Mutations in a minibinder against an SRPBCC family protein

The target was an SRPBCC family protein from Pseudomonadota.

Target sequence: MFPGLIFAHGPTRQKVSESVTIKAELNEAWALISDLRNIGQWHSVYKSIEKKGEDPQPISMFSGESGVVQILTLDSEKKLFKYRLKKPGELPVNNYSARFRLEEGDSGKVKITYKGAFYRKFLNNDPPPEENDEAAIAAVTKMYEDTLKKFEKKISK

Starting binder sequence: QEEEEEEEEEEEEEYEDYIQQIQFALQVIEEVAEQQRSRRQSSEEARELQELMAWAYELLYEVLLQVAEYMRRMYERALRRRRRR

The predicted pose of the binder on its target:
Amino acid sequence: MFPGLIFAHGPTRQKVSESVTIKAELNEAWALISDLRNIGQWHSVYKSIEKKGEDPQPISMFSGESGVVQILTLDSEKKLFKYRLKKPGELPVNNYSARFRLEEGDSGKVKITYKGAFYRKFLNNDPPPEENDEAAIAAVTKMYEDTLKKFEKKISK
Amino acid sequence: QEEEEEEEEEEEEEYEDYIQQIQFALQVIEEVAEQQRSRRQSSEEARELQELMAWAYELLYEVLLQVAEYMRRMYERALRRRRRR
């Protein structure tokens, strides 16, 4: 993209990454994630996921009435959960995907990273405040922060 | 075994994101094209659709360039890894 003379502008790809390092056993922490029926125990927004219809991907789940989730990866060896939102629900984004990963840290610690990429909801120029880049970033950041806090609280005791 | 090839997990993740962006651009192009066939457009609405179409094609083009570069790197790595067998 040339920053000088630009005749058409739209949203740019946004990325959010949040992480925390906690004292925990890696496989025990992963066990909470590996059965997505438990998502409401650790995720700040997704309370339950129902499987509806037939889907060609490994696992496709719907997140209640607030969105439609497609599972891209659930890999116990890599401790990696990747998904995208086919419908974002109330999240003010478009073309959102994310990953949630656990890594072994130093001294019996686990690093947990929640990372996403997306566009704002209102794709054309001059978005309303609730649907601009800042709103999308803020909403995703809050969701990730709240989820990491909930996860830490659940695993730590 | 294939776990953690020290190959570029970050590059693969970027590639996966590029593929999602391509799919999104194509979806926007199709949706805009369908609306452009409608007779319910004011001149302002027609202009907005053209701007969105231009954005979507620009995105598609830029991301395809990134995919081509990724593929070039993968090809070069495959050549370097060749084994006498």

All structures and changes in binding described here were computed, not measured.

Design 1. The starting binder, the first incumbent, received D17K and V28W in helix 1 and E48D in helix 2. D17 had formed a salt bridge with target R13, V28 had grazed target L123, and E48 had made a backbone hydrogen bond with target N124. The combination was predicted to weaken binding greatly. W28 packed against target G10, P11 and L123, but the binder shifted, D48 lost contact and K17 merely lay against R13. Repulsion between lysine and arginine may have contributed, as may the added bulk.

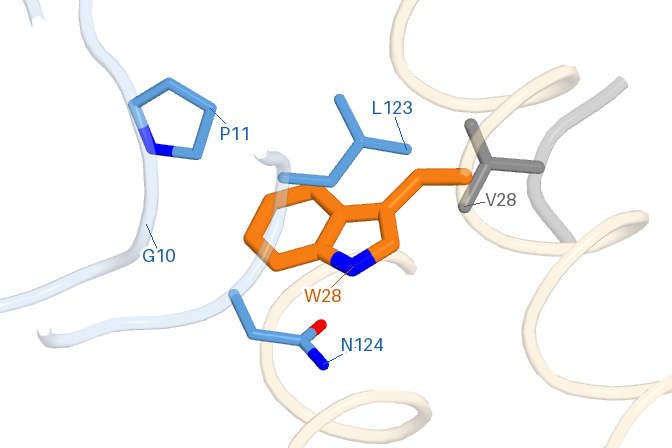
V28W beside target G10, P11, L123 and N124, with the old side chain gray, the new one orange and target residues blue. Here and below, any dashes link polar atoms that lie close in one sampled model; the text follows the consensus of the predictions, so the two can differ.

Design 2. E3R, E51K and L59F came next. E3 had no stable contact, E51 had brushed target loop residues N124 and N125, and L59 had packed against target Y119. Predicted binding was much weaker. K51 reached target H9, F59 scarcely met Y119, and the binder moved, losing hydrogen bonds to target P11, Y119 and N124. Added positive charge may have suited this basic surface poorly.

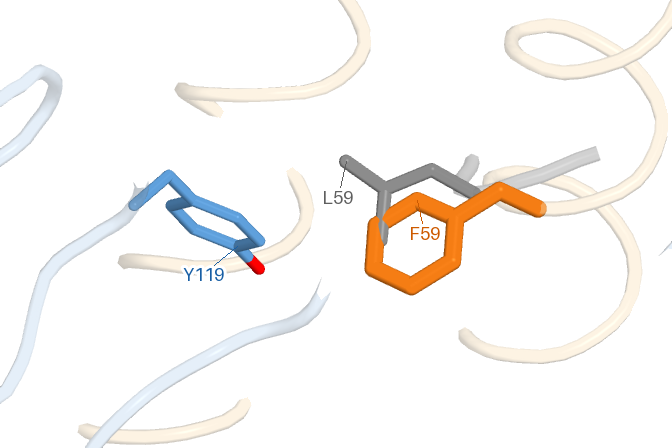
L59F with target Y119.

Design 3. Q21D was paired with E48A. Q21, in helix 1, had rested on target R13 and Y119 and hydrogen-bonded to the latter, while E48 had bonded to target N124. The pair was predicted to strengthen binding and became the incumbent. D21 kept the Y119 contacts, added a hydrogen bond to target N95 and took over the R13 salt bridge from binder D17. A short carboxylate probably suited this cluster of hydrogen-bond donors, although its effect was not isolated. A48 retained the backbone bond, which evidently needed no glutamate.

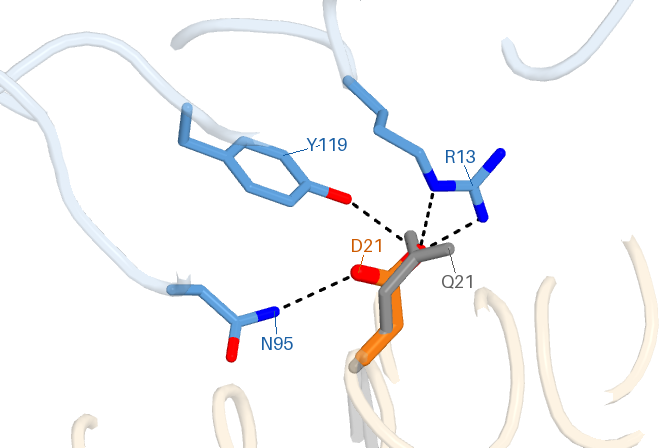
Q21D among target R13, N95 and Y119.

Design 4. D17Y and F24L altered helix 1. D17 now lay against target R13 and paired with target K15 and R99, while F24 packed on target N94, N95, Y119 and L123. Predicted binding was essentially unchanged, and the incumbent stayed. Y17 packed on R13, K15 and target A117, whereas L24 kept only N95 and Y119. New packing may have offset the losses.

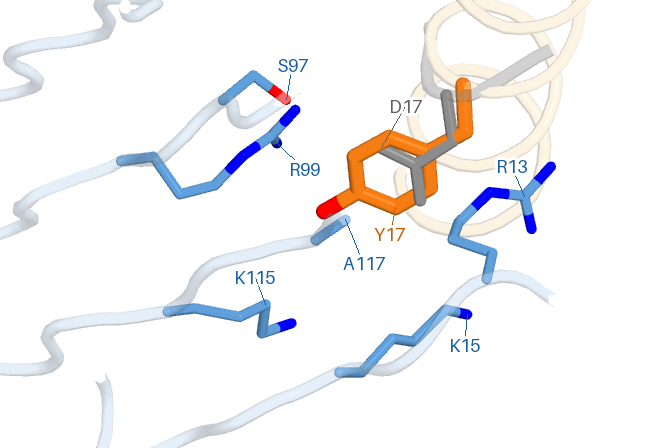
D17Y with target R13, K15, R99 and A117.

Design 5. The mutations were Q20L, Q23E and E51R. Q20 had only skimmed target R84, N95 and S97, Q23 had no lasting contact, and E51 lay at the fringe of target N124 and N125. Together they were predicted to strengthen binding, and all were carried forward in the new incumbent. L20 packed against R84 and E23 formed a salt bridge with it, while R51 remained peripheral. Engaging both the hydrocarbon stem and the charged tip of this strand arginine was the likeliest source of the gain.

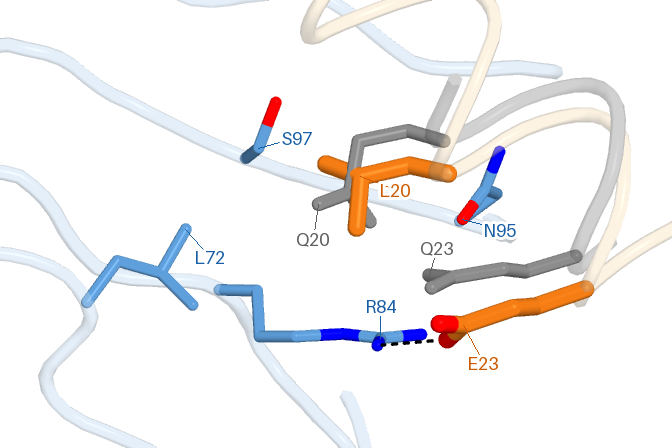
Q20L and Q23E near target L72, R84, N95 and S97.

Design 6. E16Q, E23Q and L59H were combined. E16 had formed salt bridges with target K82 and R99, and E23 with target R84, while L59 only grazed target Y119 in this incumbent. A large weakening of binding was predicted. H59 gained packing and a hydrogen bond with Y119, but Q16 hardly reached K82 and Q23 disengaged. Since glutamine is close to glutamate in size, the lost charges were the probable cause.

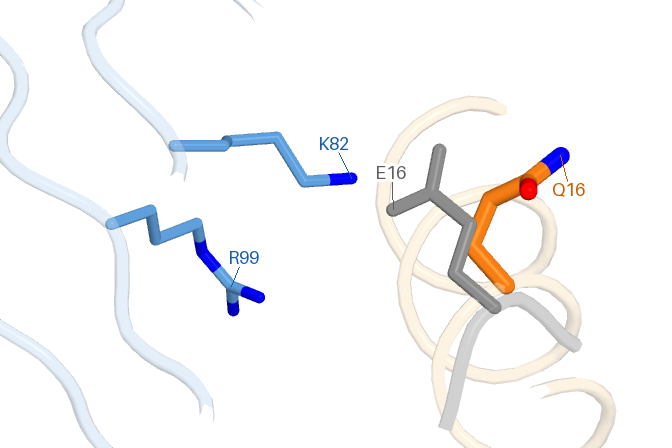
E16Q with target K82 and R99.

Design 7. D17L was accompanied by M71K and R85Q. D17 had packed on target R13 and paired with target R99; the other positions, in helix 2 and at the C-terminus, had no stable contact. The prediction showed little change in binding, so the incumbent stood. L17 packed on R13 and target A117, and binder E13 formed a salt bridge with R99, possibly standing in for the aspartate.

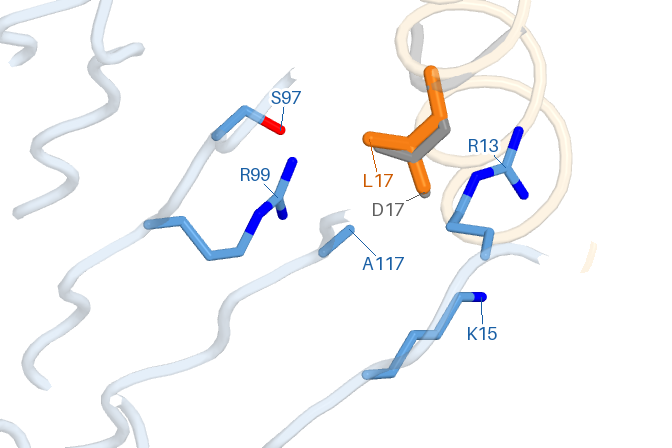
D17L among target R13, K15, R99 and A117.

Design 8. A54Y and W55M changed neighbors in helix 2. A54 had no steady partner, whereas W55 packed on target G10, P11, Y119 and L123 and hydrogen-bonded to the P11 backbone. This design was predicted to weaken binding and was dropped. M55 lost Y119 and the hydrogen bond, and Y54 just brushed target F7. Methionine has neither the broad ring nor the NH donor of tryptophan, which plausibly explained the result.

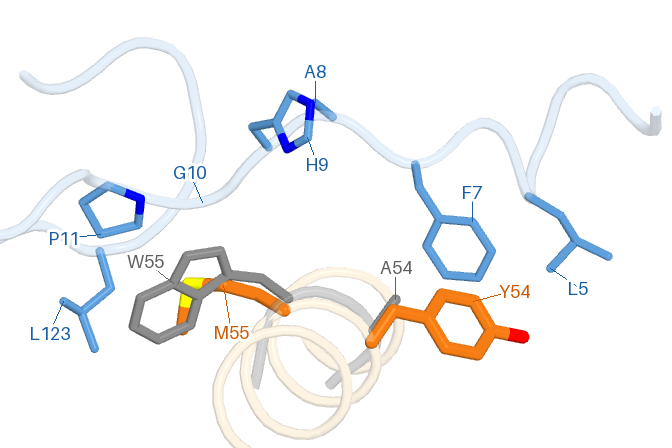
W55M and A54Y beside target F7, G10, P11 and L123.

Design 9. D17E and Y18L replaced residues that both lay against target R13, with D17 also bridging to target R99. Binding was predicted to stay about the same, and neither mutation was kept. E17 formed salt bridges with R13 and target K15 and packed on target A117, while L18 largely withdrew. These changes may have balanced, or both positions may have mattered little.

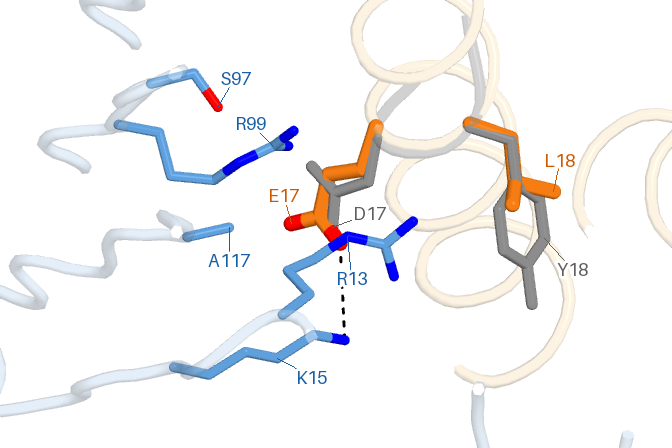
D17E and Y18L with target R13, K15, R99 and A117.

Design 10. D17L was paired with E45Q, replacing the aspartate at target R13 and R99 and a helix 2 glutamate without stable contacts. No appreciable change in binding was predicted. L17 again packed on R13 and target A117, and Q45 stayed clear of the target, suggesting that neither charge was essential.

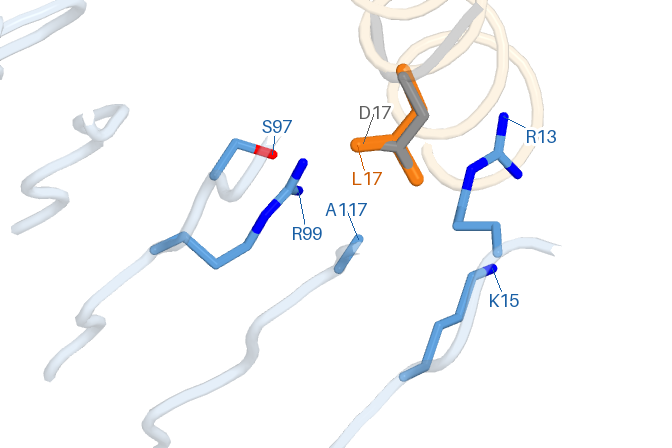
D17L near target R13, R99 and A117.

Design 11. D17L was combined with R51Q and M74Y. Besides the D17 contacts with target R13 and R99, only the light touch of R51 on target A8, N124 and N125 was involved, as M74 had no partner. Predicted binding remained level with the incumbent. L17 packed as before, Q51 still brushed the asparagines and Y74 made no stable contact. This suggested that R51 had contributed little to design 5.

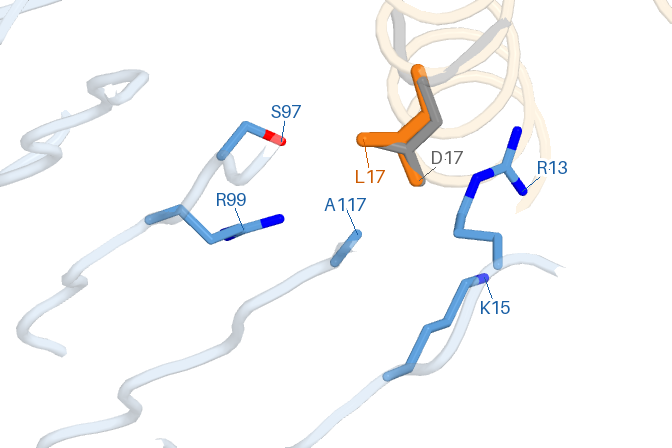
D17L with target R13, S97, R99 and A117.

Design 12. D17S, D21N and E23Y replaced acids in helix 1 that had paired with target R99, R13 and R84, respectively. D21 had also bonded to target N95 and Y119. The set was predicted to weaken binding. N21 preserved those hydrogen bonds and S17 made one to R13, but the salt bridges at these positions vanished, Y23 found no partner and the binder shifted. Because position 17 had tolerated neutral residues, the charges at 21 and 23 probably mattered more.

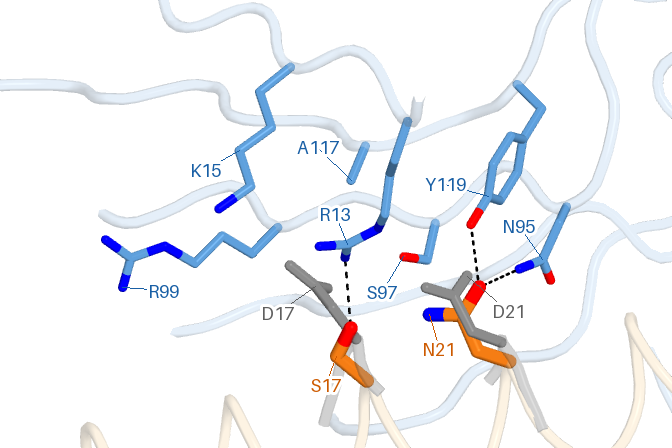
D21N and D17S with target R13, N95, R99 and Y119.

Design 13. D17L and R51Q were joined by A78Q. D17 had engaged target R13 and R99, R51 had skirted target A8, N124 and N125, and A78 had no stable contact. The mutations left predicted binding much as it was. L17 packed on R13 and target A117, Q51 stayed marginal and Q78 remained uninvolved. Binder E16 lost its bridge to R99 while binder E13 gained one, so the acids may have substituted for each other.

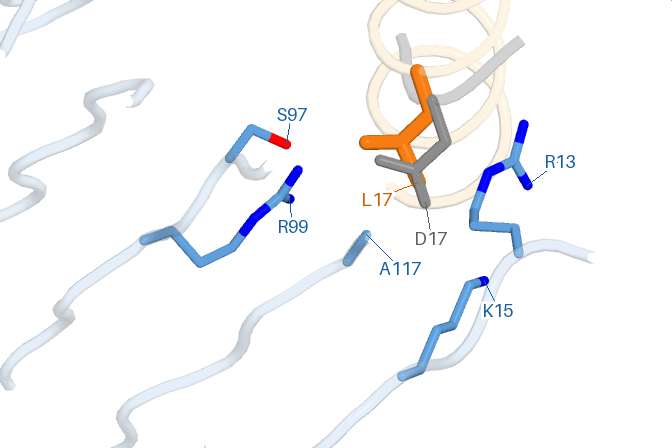
D17L beside target R13, K15, R99 and A117.

Design 14. E14K in helix 1 was paired with E58Q in helix 2. E14 had no steady contact in this incumbent, and E58 only grazed target I6, F7 and A8. Weaker binding was predicted. Neither new residue engaged the target, and binder Y18 lost its packing on target R13. The direct contacts explained little, though reduced negative charge may have lessened attraction to the basic site.

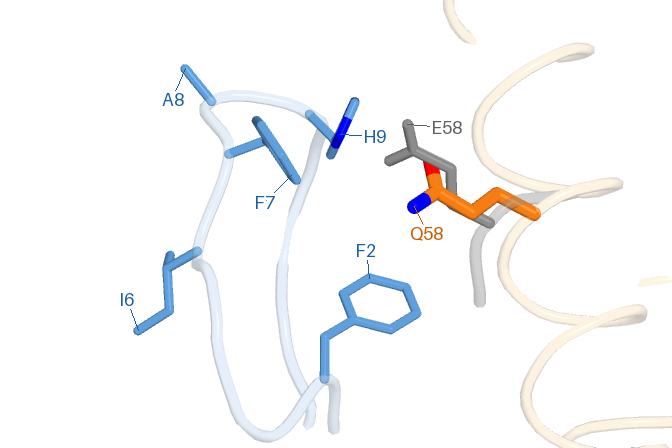
E58Q near target I6, F7, A8 and H9.

Design 15. F24W and L59V changed the phenylalanine lying on target N94, N95, Y119 and L123 and the leucine at the edge of Y119. They were predicted to weaken binding. W24 kept the same partners, V59 packed on target F7, and binder D17 lost its packing on target R13. The contacts gave no clear explanation; the larger ring or the low helix propensity of valine could have been responsible.

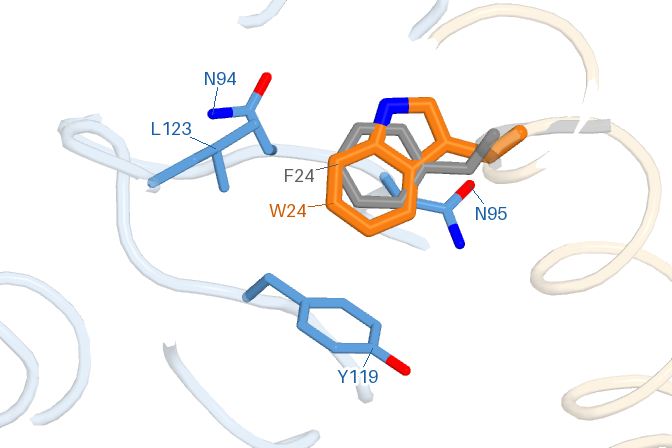
F24W among target N94, N95, Y119 and L123.

Design 16. E16M and D21E were introduced. E16 had paired with target K82 and R99, and D21 had engaged target R13, N95 and Y119. Binding was predicted to weaken, leaving the incumbent in place. M16 made no stable contact. E21 held R13 and Y119 but missed N95, and binder E13 lost its contacts with R99 and target K115. The missing charge at 16, the longer acid at 21, or both could have accounted for this.

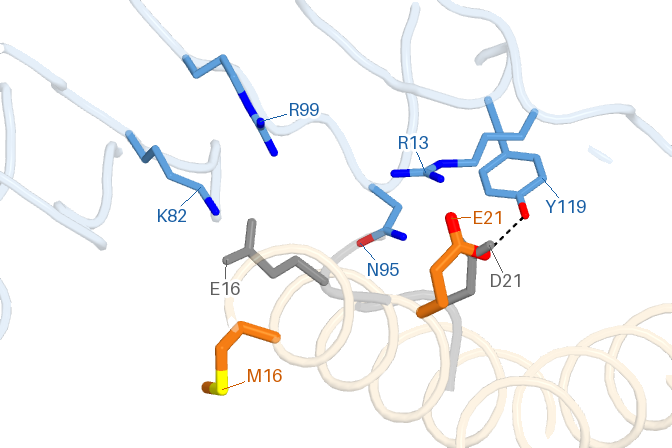
D21E and E16M with target R13, K82, N95, R99 and Y119.

Design 5 was the best overall. It carried Q20L, Q21D, Q23E, E48A and E51R, had a confidently modelled interface and was predicted to bind more strongly than the starting binder.

Final binder sequence: QEEEEEEEEEEEEEYEDYILDIEFALQVIEEVAEQQRSRRQSSEEARALQRLMAWAYELLYEVLLQVAEYMRRMYERALRRRRRR

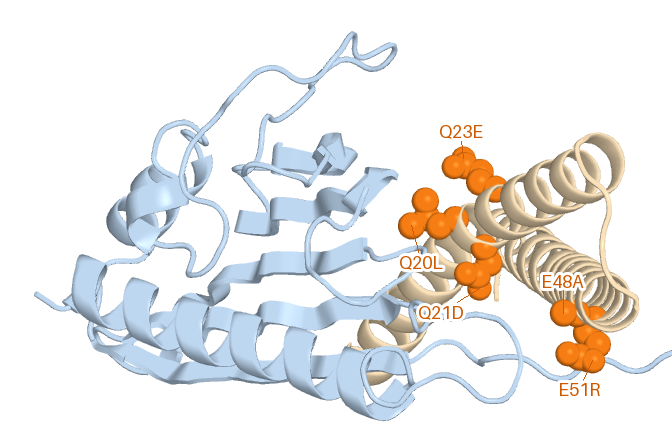
The final complex, with the target pale blue, the binder pale orange and side chains that differ from the start as orange spheres.

The predictions favored an acidic helix 1 facing the target's basic residues: glutamate at 16 for target K82 and R99, aspartate at 21 for target R13, N95 and Y119, and glutamate at 23 with leucine at 20 for target R84. Binder E9 and E13 supplied further salt bridges to target R101 and K115 but were never varied. Against the target's loops, the favored arrangement was F24 and L52 packing on target L123, with W55 both covering and hydrogen-bonding to target P11. Position 17 accepted aspartate, glutamate, leucine or tyrosine, and alanine sufficed at 48.

Because mutations came in groups, these assignments remained inferences. The predictions argued against neutralizing positions 16, 21 or 23, adding positive charge near target R13, replacing W55 with methionine, or placing tryptophan at 24 or 28.